Researcher: The target is an MBL fold hydrolase from Bacteroidota: MISVKSFAFNPFQTNMYVLSDESLEAIVIDPSFSNAQEHAYFDSYILNNKLKLVGVFNTHLHFDHCLGAAYLDQKYGLNYAAHIDGLPFIDGAAKQASYYGLQITEIFAPKLFINGTDKIKFGKSELRILETPGHAAGSLCFVSDTDKFVITGDVLFKESIGRTDLPTGDLDLLLESIHTKLFSLGGDYKVYPGHGPKTSIAEEIARNPFLKFDEIP

The starting binder is a nanobody: EVQLVESGGGLVQAGDSLRLSCTASGRISSFATMAWFRQAPGKEREFVSVISWNGRITDYADSVRGRFSISADSAKNTVYLQMNSLKPEDTAVYYCAVVQFPLGPLRRLSLLYDHWGQGTQVTVSS

The two are predicted to dock like this:
Amino acid sequence: MISVKSFAFNPFQTNMYVLSDESLEAIVIDPSFSNAQEHAYFDSYILNNKLKLVGVFNTHLHFDHCLGAAYLDQKYGLNYAAHIDGLPFIDGAAKQASYYGLQITEIFAPKLFINGTDKIKFGKSELRILETPGHAAGSLCFVSDTDKFVITGDVLFKESIGRTDLPTGDLDLLLESIHTKLFSLGGDYKVYPGHGPKTSIAEEIARNPFLKFDEIP
Amino acid sequence: EVQLVESGGGLVQAGDSLRLSCTASGRISSFATMAWFRQAPGKEREFVSVISWNGRITDYADSVRGRFSISADSAKNTVYLQMNSLKPEDTAVYYCAVVQFPLGPLRRLSLLYDHWGQGTQVTVSS
């Protein structure tokens, strides 16, 4: 059974996930920590739980989801993986971080590339990958069918959806991704979003104000 | 580009009510998020209340919950903040802000709002 630990780091309260199973192998999704205090908090969690980090994966390459990638490379020897279509976001990421007062001088590009035909494996666990564009090019969701959850990045939130006004954003495409890729998973799947509290597919079908396709105003 | 104009500020006594208005010039997306923030002298700007334009989502800072009420009139391109049971600590410049996209759990983060009004002063004397 996969354990899902979340940390809300940086001024955007971006959810970083640590997934582990009974093997004590663990992966990081969206390394969002941005300063030494957040690094120490994460490191203590890894140490206290005797976890062995074996991979780092990104849902997408907006800067607030990448802030901690260099630290994981330096401290744990792990470069991160993402969809290649997100690479253009890296070029401006350090400037964006600087505008928000973060002391990050460089955000390195991922050296590993994944897409919807790949699987993520750690310990005895496996995640499949959904390509879910509309918020940002190269957006991915990570699914565990065994433990019935999906990590959605900035595609689907509790009672909201990803913004689509930034470069490569497309509202119709985002809605199509949610409807065809996420709503088809089944209502009992838990949703672990890039920001804010967890939810479920059933909850968002029933109550998301941006996804009520059958409701007449 | 949308522009926001706040109005309705003034000097009132503790316990009084006041209604602020924020009128937008230009189109507001049905996916927009609109909010009120305030800044007291010598303090940082803080979140007051938020409303989603096309949804029925509202939220309030704990310090105003139960006393303030946010509403929108899309026909008038206007957001209102009804402020009841005013206290001296509510004294601040009140700013209206908007983004043309959903913010979800980020609705309280001032750094994500792109368009701001000039502010309206509210002063509550004891």

Numbering is sequential along each chain, with no antibody scheme. Where does the binder sit?

Modeller: All structures and outcomes here are computed predictions, not laboratory measurements. The site is mostly loops. The binder's CDR3 covers target Phe157, His195 and Gly196, the charged pair Arg163 and Asp165, and the aromatic Phe12 and Tyr100. CDR1 and CDR2 lie around target Leu171, Pro209 and Phe210.

Researcher: In CDR3, Leu103 grazes target Ser160 and Leu112 rests on target Phe12. Should I expect L103M+L112S to boost binding?

Modeller: No, expect little change. Met103 only brushes target Arg163, and Ser112 has no stable partner. The Leu112 contact may be dispensable, or offset by binder Ile57 now reaching target Phe210. The starting design remains the parent, the best so far.

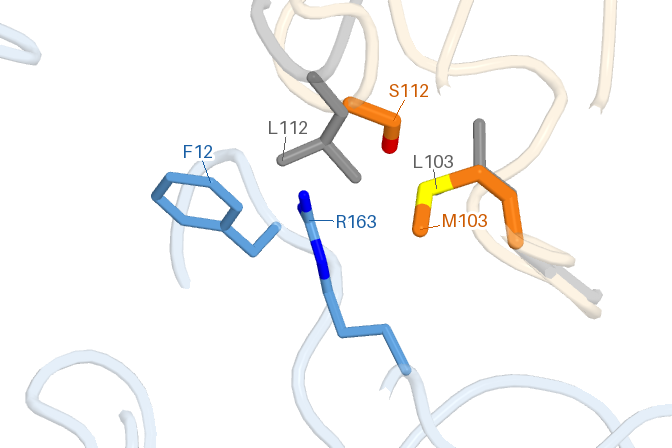
L103M and L112S near target Phe12 and Arg163, with old side chains gray, new ones orange and target residues blue. Only one of the repeated predictions is pictured each time, with dashes for its possible hydrogen bonds; only those that persist from model to model count as bonds in the text.

Researcher: Phe31 in CDR1 lies against target Leu171 and Phe210, and Leu109 in CDR3 against target Phe12. Is binding better after F31W+L109N, or not?

Modeller: Not better; it is predicted to be about the same. Trp31 keeps those partners and adds target Ile161, while Asn109 trades Phe12 for a hydrogen bond to the backbone of target Pro11. Both substitutions may be neutral, or they may cancel. Neither is kept.

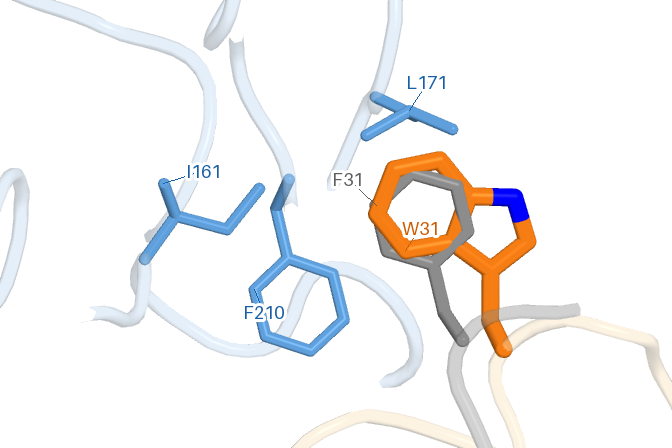
F31W beside target Ile161, Leu171 and Phe210.

Researcher: Binder Pro105, in CDR3, nestles against target Phe157, His195 and Gly196. Does replacing it along with Phe31 and Leu112, in F31W+P105Q+L112V, make the binder stick better?

Modeller: No, predicted binding is far worse, and the parent stays. The mutant cannot be placed reliably on the target. Since Trp31 and a serine at 112 are tolerated in other combinations, losing the proline is the likeliest cause.

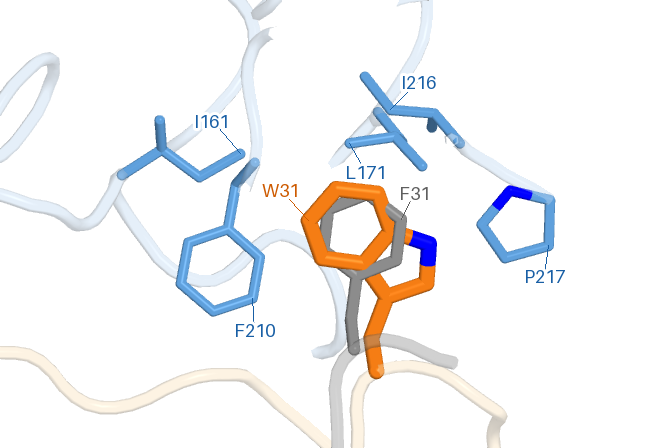
F31W among target Ile161, Leu171, Phe210, Ile216 and Pro217.

Researcher: Phe101 in CDR3 leans on target Arg163 and Asp165. Does F101Q+P105T, which also replaces that proline, render the binder less effective?

Modeller: Yes, far less effective in the prediction, so it is dropped. No dependable binding geometry emerges. Proline may both fill its patch and restrain the loop in a way threonine cannot, though Gln101 could contribute.

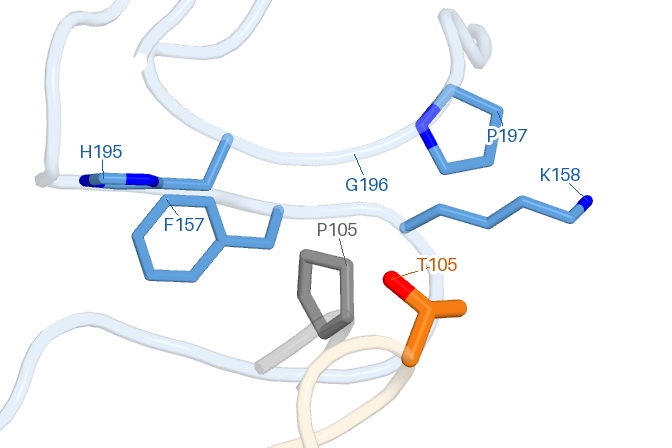
P105T near target Phe157, His195 and Gly196.

Researcher: Flanking the proline, binder Gly104 makes a backbone hydrogen bond to target Ser160, and binder Leu106 touches target His195. Should I expect G104T+P105G+L106I to boost binding?

Modeller: No, expect a steep decline; the parent stands. The mutant's position is uncertain. Putting a branched residue in place of flexible glycine, and glycine in place of rigid proline, plausibly reshapes this stretch of CDR3.

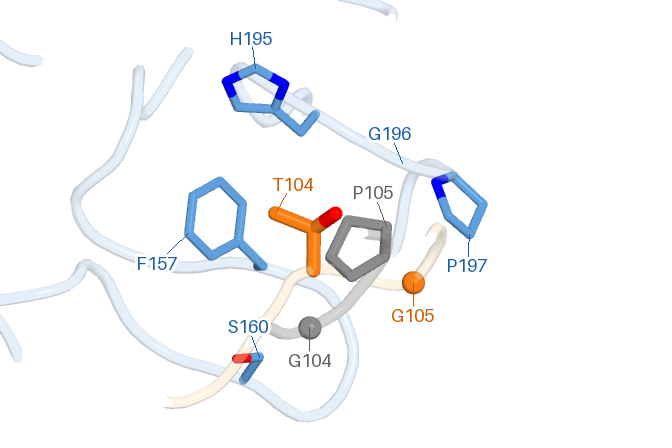
G104T and P105G near target Phe157, Ser160 and His195.

Researcher: Ser30 in CDR1 has no lasting contact, and Asn54 in CDR2 sits against target Phe210. Is binding better after S30R+N54R, or not?

Modeller: Better, yes, as modelled, and this mutant becomes the parent. Arg54 lies along target Pro209, Phe210 and Glu215, hydrogen-bonds to the backbones of Pro209 and Glu215, and forms a salt bridge with Glu215. Arg30 only skims target Glu215 and Pro217. Long, positive side chains seem to suit this acidic end of the target, though the substitutions are not separated here. Elsewhere, the Gly104 hydrogen bond disappears, as does a like-charge approach between binder Asp114 and target Asp165.

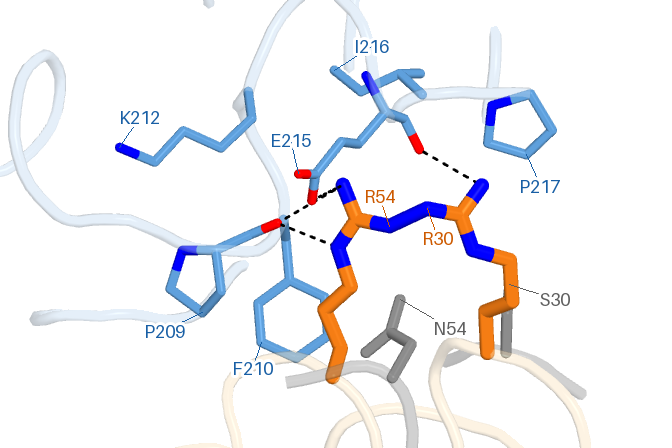
S30R and N54R near target Pro209, Phe210, Glu215 and Pro217.

Researcher: In this parent, Ile57 in CDR2 meets target Glu159 and Pro209, Gly104 grazes target Ser160, and Leu109 covers target Phe12. Does I57Y+G104Y+L109V make the binder stick better?

Modeller: No, expected binding is much worse, and the mutant is set aside. There is no trustworthy interface to inspect. The loop may have no room for tyrosine at 104, but the other substitutions could also be responsible.

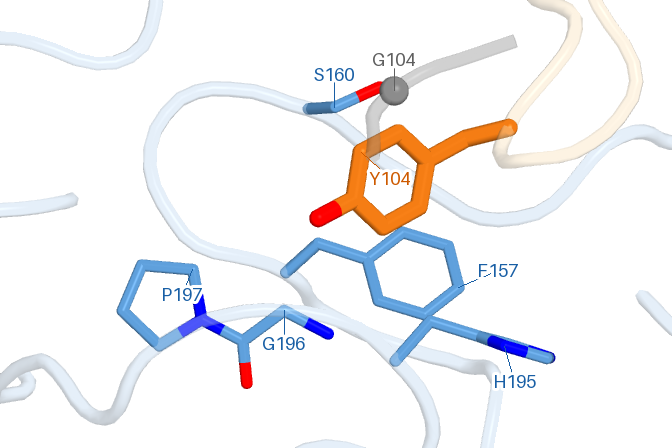
G104Y near target Phe157, Ser160 and His195.

Researcher: Binder Arg30 skims the target's tail, while Phe31 rests on target Leu171 and Phe210. Does R30S+F31R render the binder less effective?

Modeller: Yes, it is predicted to be less effective, so the parent stays. Ser30 just reaches target Pro217, and Arg31 hardly meets Leu171. The binder shifts: its Arg54 stops lying against target Pro209 and Phe210, although its Arg56 gains a salt bridge to target Glu215. A charged residue at 31 probably suits this hydrophobic patch less than an aromatic ring does.

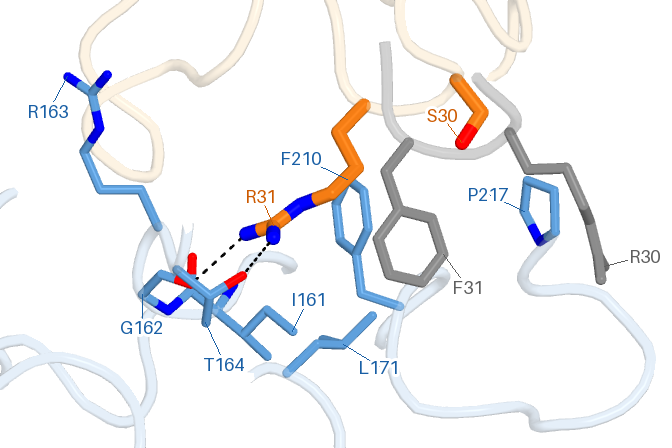
R30S and F31R near target Leu171, Phe210 and Pro217.

Researcher: In CDR3, Phe101 now contacts target Asp165, Leu103 brushes target Arg163, and Leu111 lies on target Tyr100. Should I expect F101I+L103I+L111K to boost binding?

Modeller: No, expect a large decline, and nothing carries forward. With no reliable placement, contacts cannot explain it. Lysine may be costly at a hydrophobic contact, or the branched isoleucines may distort the loop.

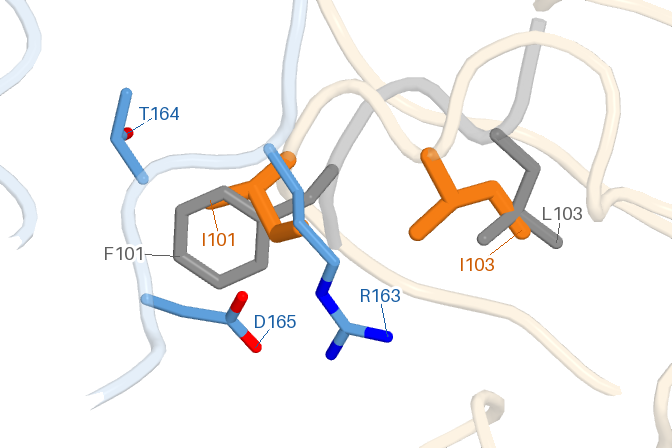
F101I and L103I near target Arg163, Thr164 and Asp165.

Researcher: Binder Phe101 and Pro105 have those same partners, and Leu112 lightly touches target Tyr100 and Arg163. Is binding better after F101H+P105Y+L112Q, or not?

Modeller: It is predicted to be far worse, leaving the parent in place. Again no convincing complex forms. Glutamine, threonine, glycine and tyrosine at 105 all accompany this result, which suggests that proline itself matters, although each comes with other substitutions.

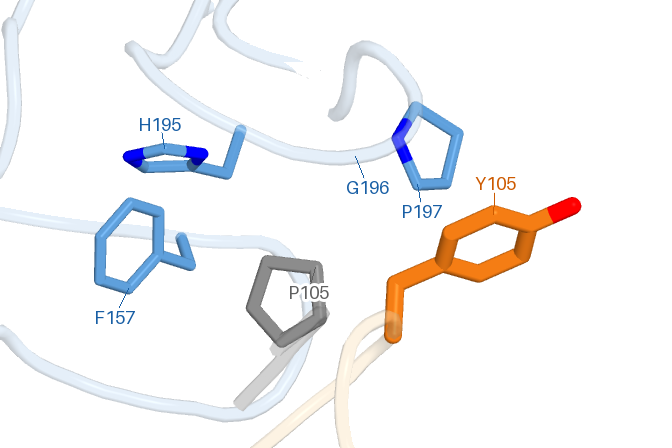
P105Y near target Phe157, His195, Gly196 and Pro197.

Researcher: Binder Arg54 has its salt bridge and hydrogen bonds around target Glu215, and Leu109 contacts target Phe12. Does R54S+L109H make the binder stick better?

Modeller: No, modelled binding is worse, and the parent is kept. His109 still lies against Phe12, but Ser54 makes no sustained contact. Serine is presumably too short to replace arginine's interactions, and it lacks the charge.

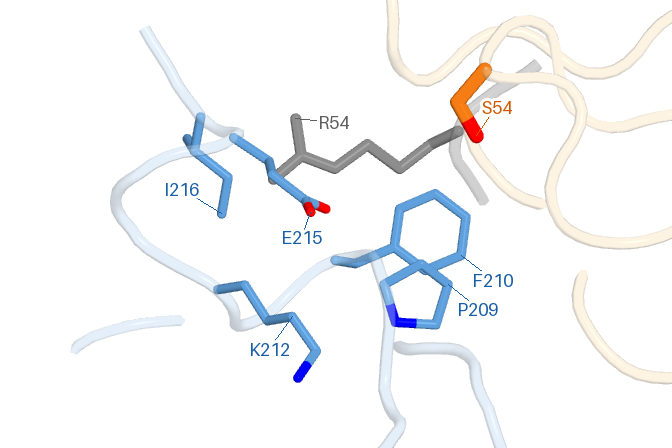
R54S near target Pro209, Phe210 and Glu215.

Researcher: R30S+R54N+L109F takes both new arginines away from the target's tail and changes the leucine on target Phe12. Does that render the binder less effective?

Modeller: Yes, computed binding is weaker, so the arginines stay. Ser30 loses contact, and Asn54 hydrogen-bonds to the backbone of target Pro209 without engaging Glu215. Binder Asp114 again approaches target Asp165. Because Phe109 preserves the Phe12 contact, the missing arginines are the likelier explanation.

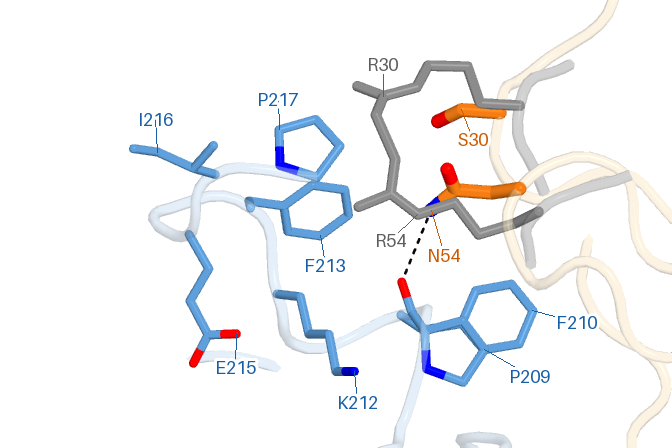
R30S and R54N near target Pro209, Phe210, Glu215 and Pro217.

Researcher: In CDR3, Gln100 has no steady partner, Phe101 touches target Asp165, and Pro102 touches target Phe210. Should I expect Q100N+F101S+P102F to boost binding?

Modeller: Yes, a boost is predicted, and this mutant becomes the parent. Phe102 spreads across target Ile161, Gly162, Arg163 and Phe210. Ser101 fits against target Arg163 and Asp165 and hydrogen-bonds to the latter, which binder Asn100 grazes. A small hydroxyl beside the charges and a broad ring next door plausibly match this surface better, but no single substitution can take the credit.

The binder also shifts. Its Arg54 leaves target Pro209 and reaches Pro217, its Arg56 hydrogen-bonds to the backbone of target Glu215, and its Ile57 meets target Phe210 as its Phe31 loses that contact.

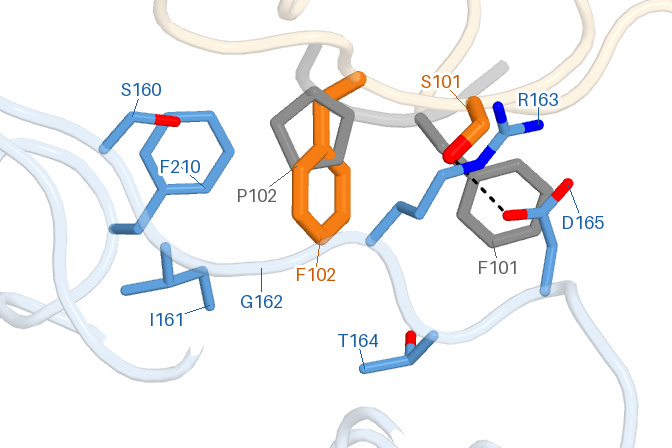
F101S and P102F near target Ile161, Gly162, Arg163, Asp165 and Phe210.

Researcher: So binder Ile57 now rests on target Pro209 and Phe210, and Ser101 bonds to target Asp165. Is binding better after I57G+S101A, or not?

Modeller: It is worse in the prediction, and neither substitution is kept. Gly57 loses hold of the target, while Ala101 stays against Arg163 and Asp165 without the hydrogen bond. The lost hydrophobic contact, the lost hydroxyl or both could account for it.

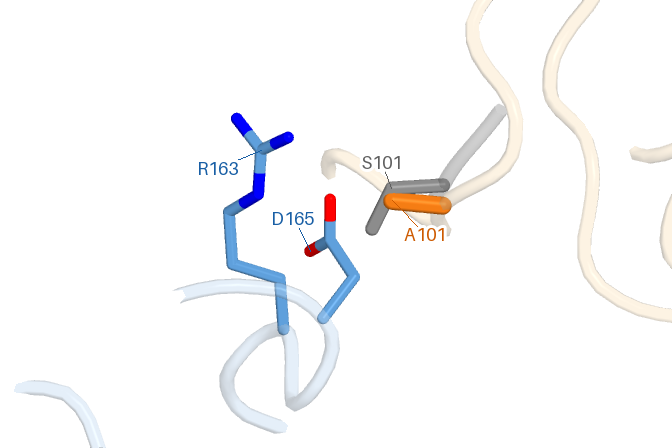
S101A beside target Arg163 and Asp165.

Researcher: Binder Leu111 contacts target Phe12 and Tyr100, and Leu112 also meets Phe12. Does changing them along with that serine, in S101P+L111K+L112F, make the binder stick better?

Modeller: No, predicted binding is far worse, so the parent holds. The mutant has no credible bound arrangement. Proline removes the hydroxyl and constrains the backbone, and both mutants carrying Lys111 fare badly, but the cause remains unresolved.

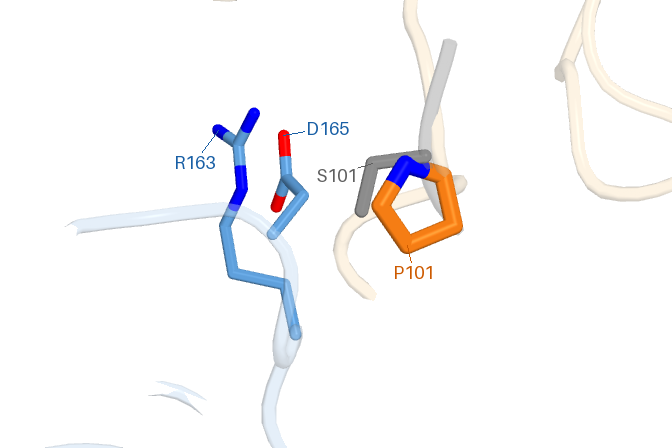
S101P, laid onto the parent's pose, beside target Arg163 and Asp165.

Researcher: Which design is best overall?

Modeller: The one carrying S30R+N54R+Q100N+F101S+P102F, which has a confidently modelled interface and is predicted to bind far better than the start: EVQLVESGGGLVQAGDSLRLSCTASGRISRFATMAWFRQAPGKEREFVSVISWRGRITDYADSVRGRFSISADSAKNTVYLQMNSLKPEDTAVYYCAVVNSFLGPLRRLSLLYDHWGQGTQVTVSS

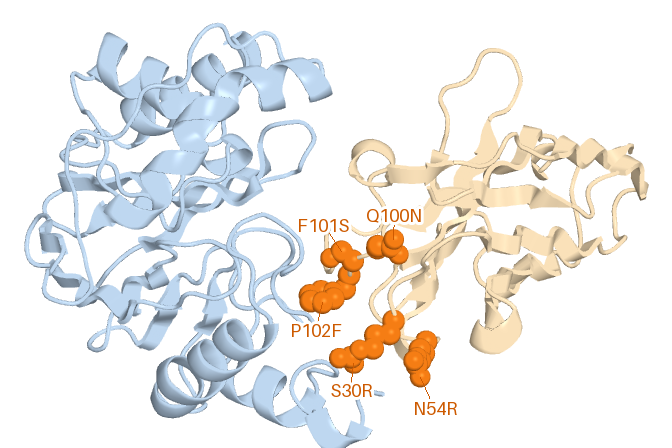
The whole final complex, with the target pale blue, the binder pale orange and side chains that differ from the start as orange spheres.

Researcher: What does this target want from a binder?

Modeller: The predictions favor a CDR3 with proline at 105 against target Phe157, His195 and Gly196, flanked by binder Gly104 and Leu106. They favor a small hydrogen-bonding residue at 101 facing target Asp165, together with an aromatic ring at 102 reaching target Ile161 and Phe210. Leucines at 109, 111 and 112 cover target Phe12 and Tyr100, with 109 and 112 apparently more tolerant.

Outside CDR3, they favor an aromatic at 31 on target Leu171, a hydrophobic side chain at 57 on target Pro209 and Phe210, and arginines at 30, 54 and 56 along target Glu215 and Pro217.

They argue against replacing binder Pro105, enlarging Gly104, shortening Arg54, or putting positive charge at 31 or 111. Since every mutant combines substitutions, each of these preferences is an inference.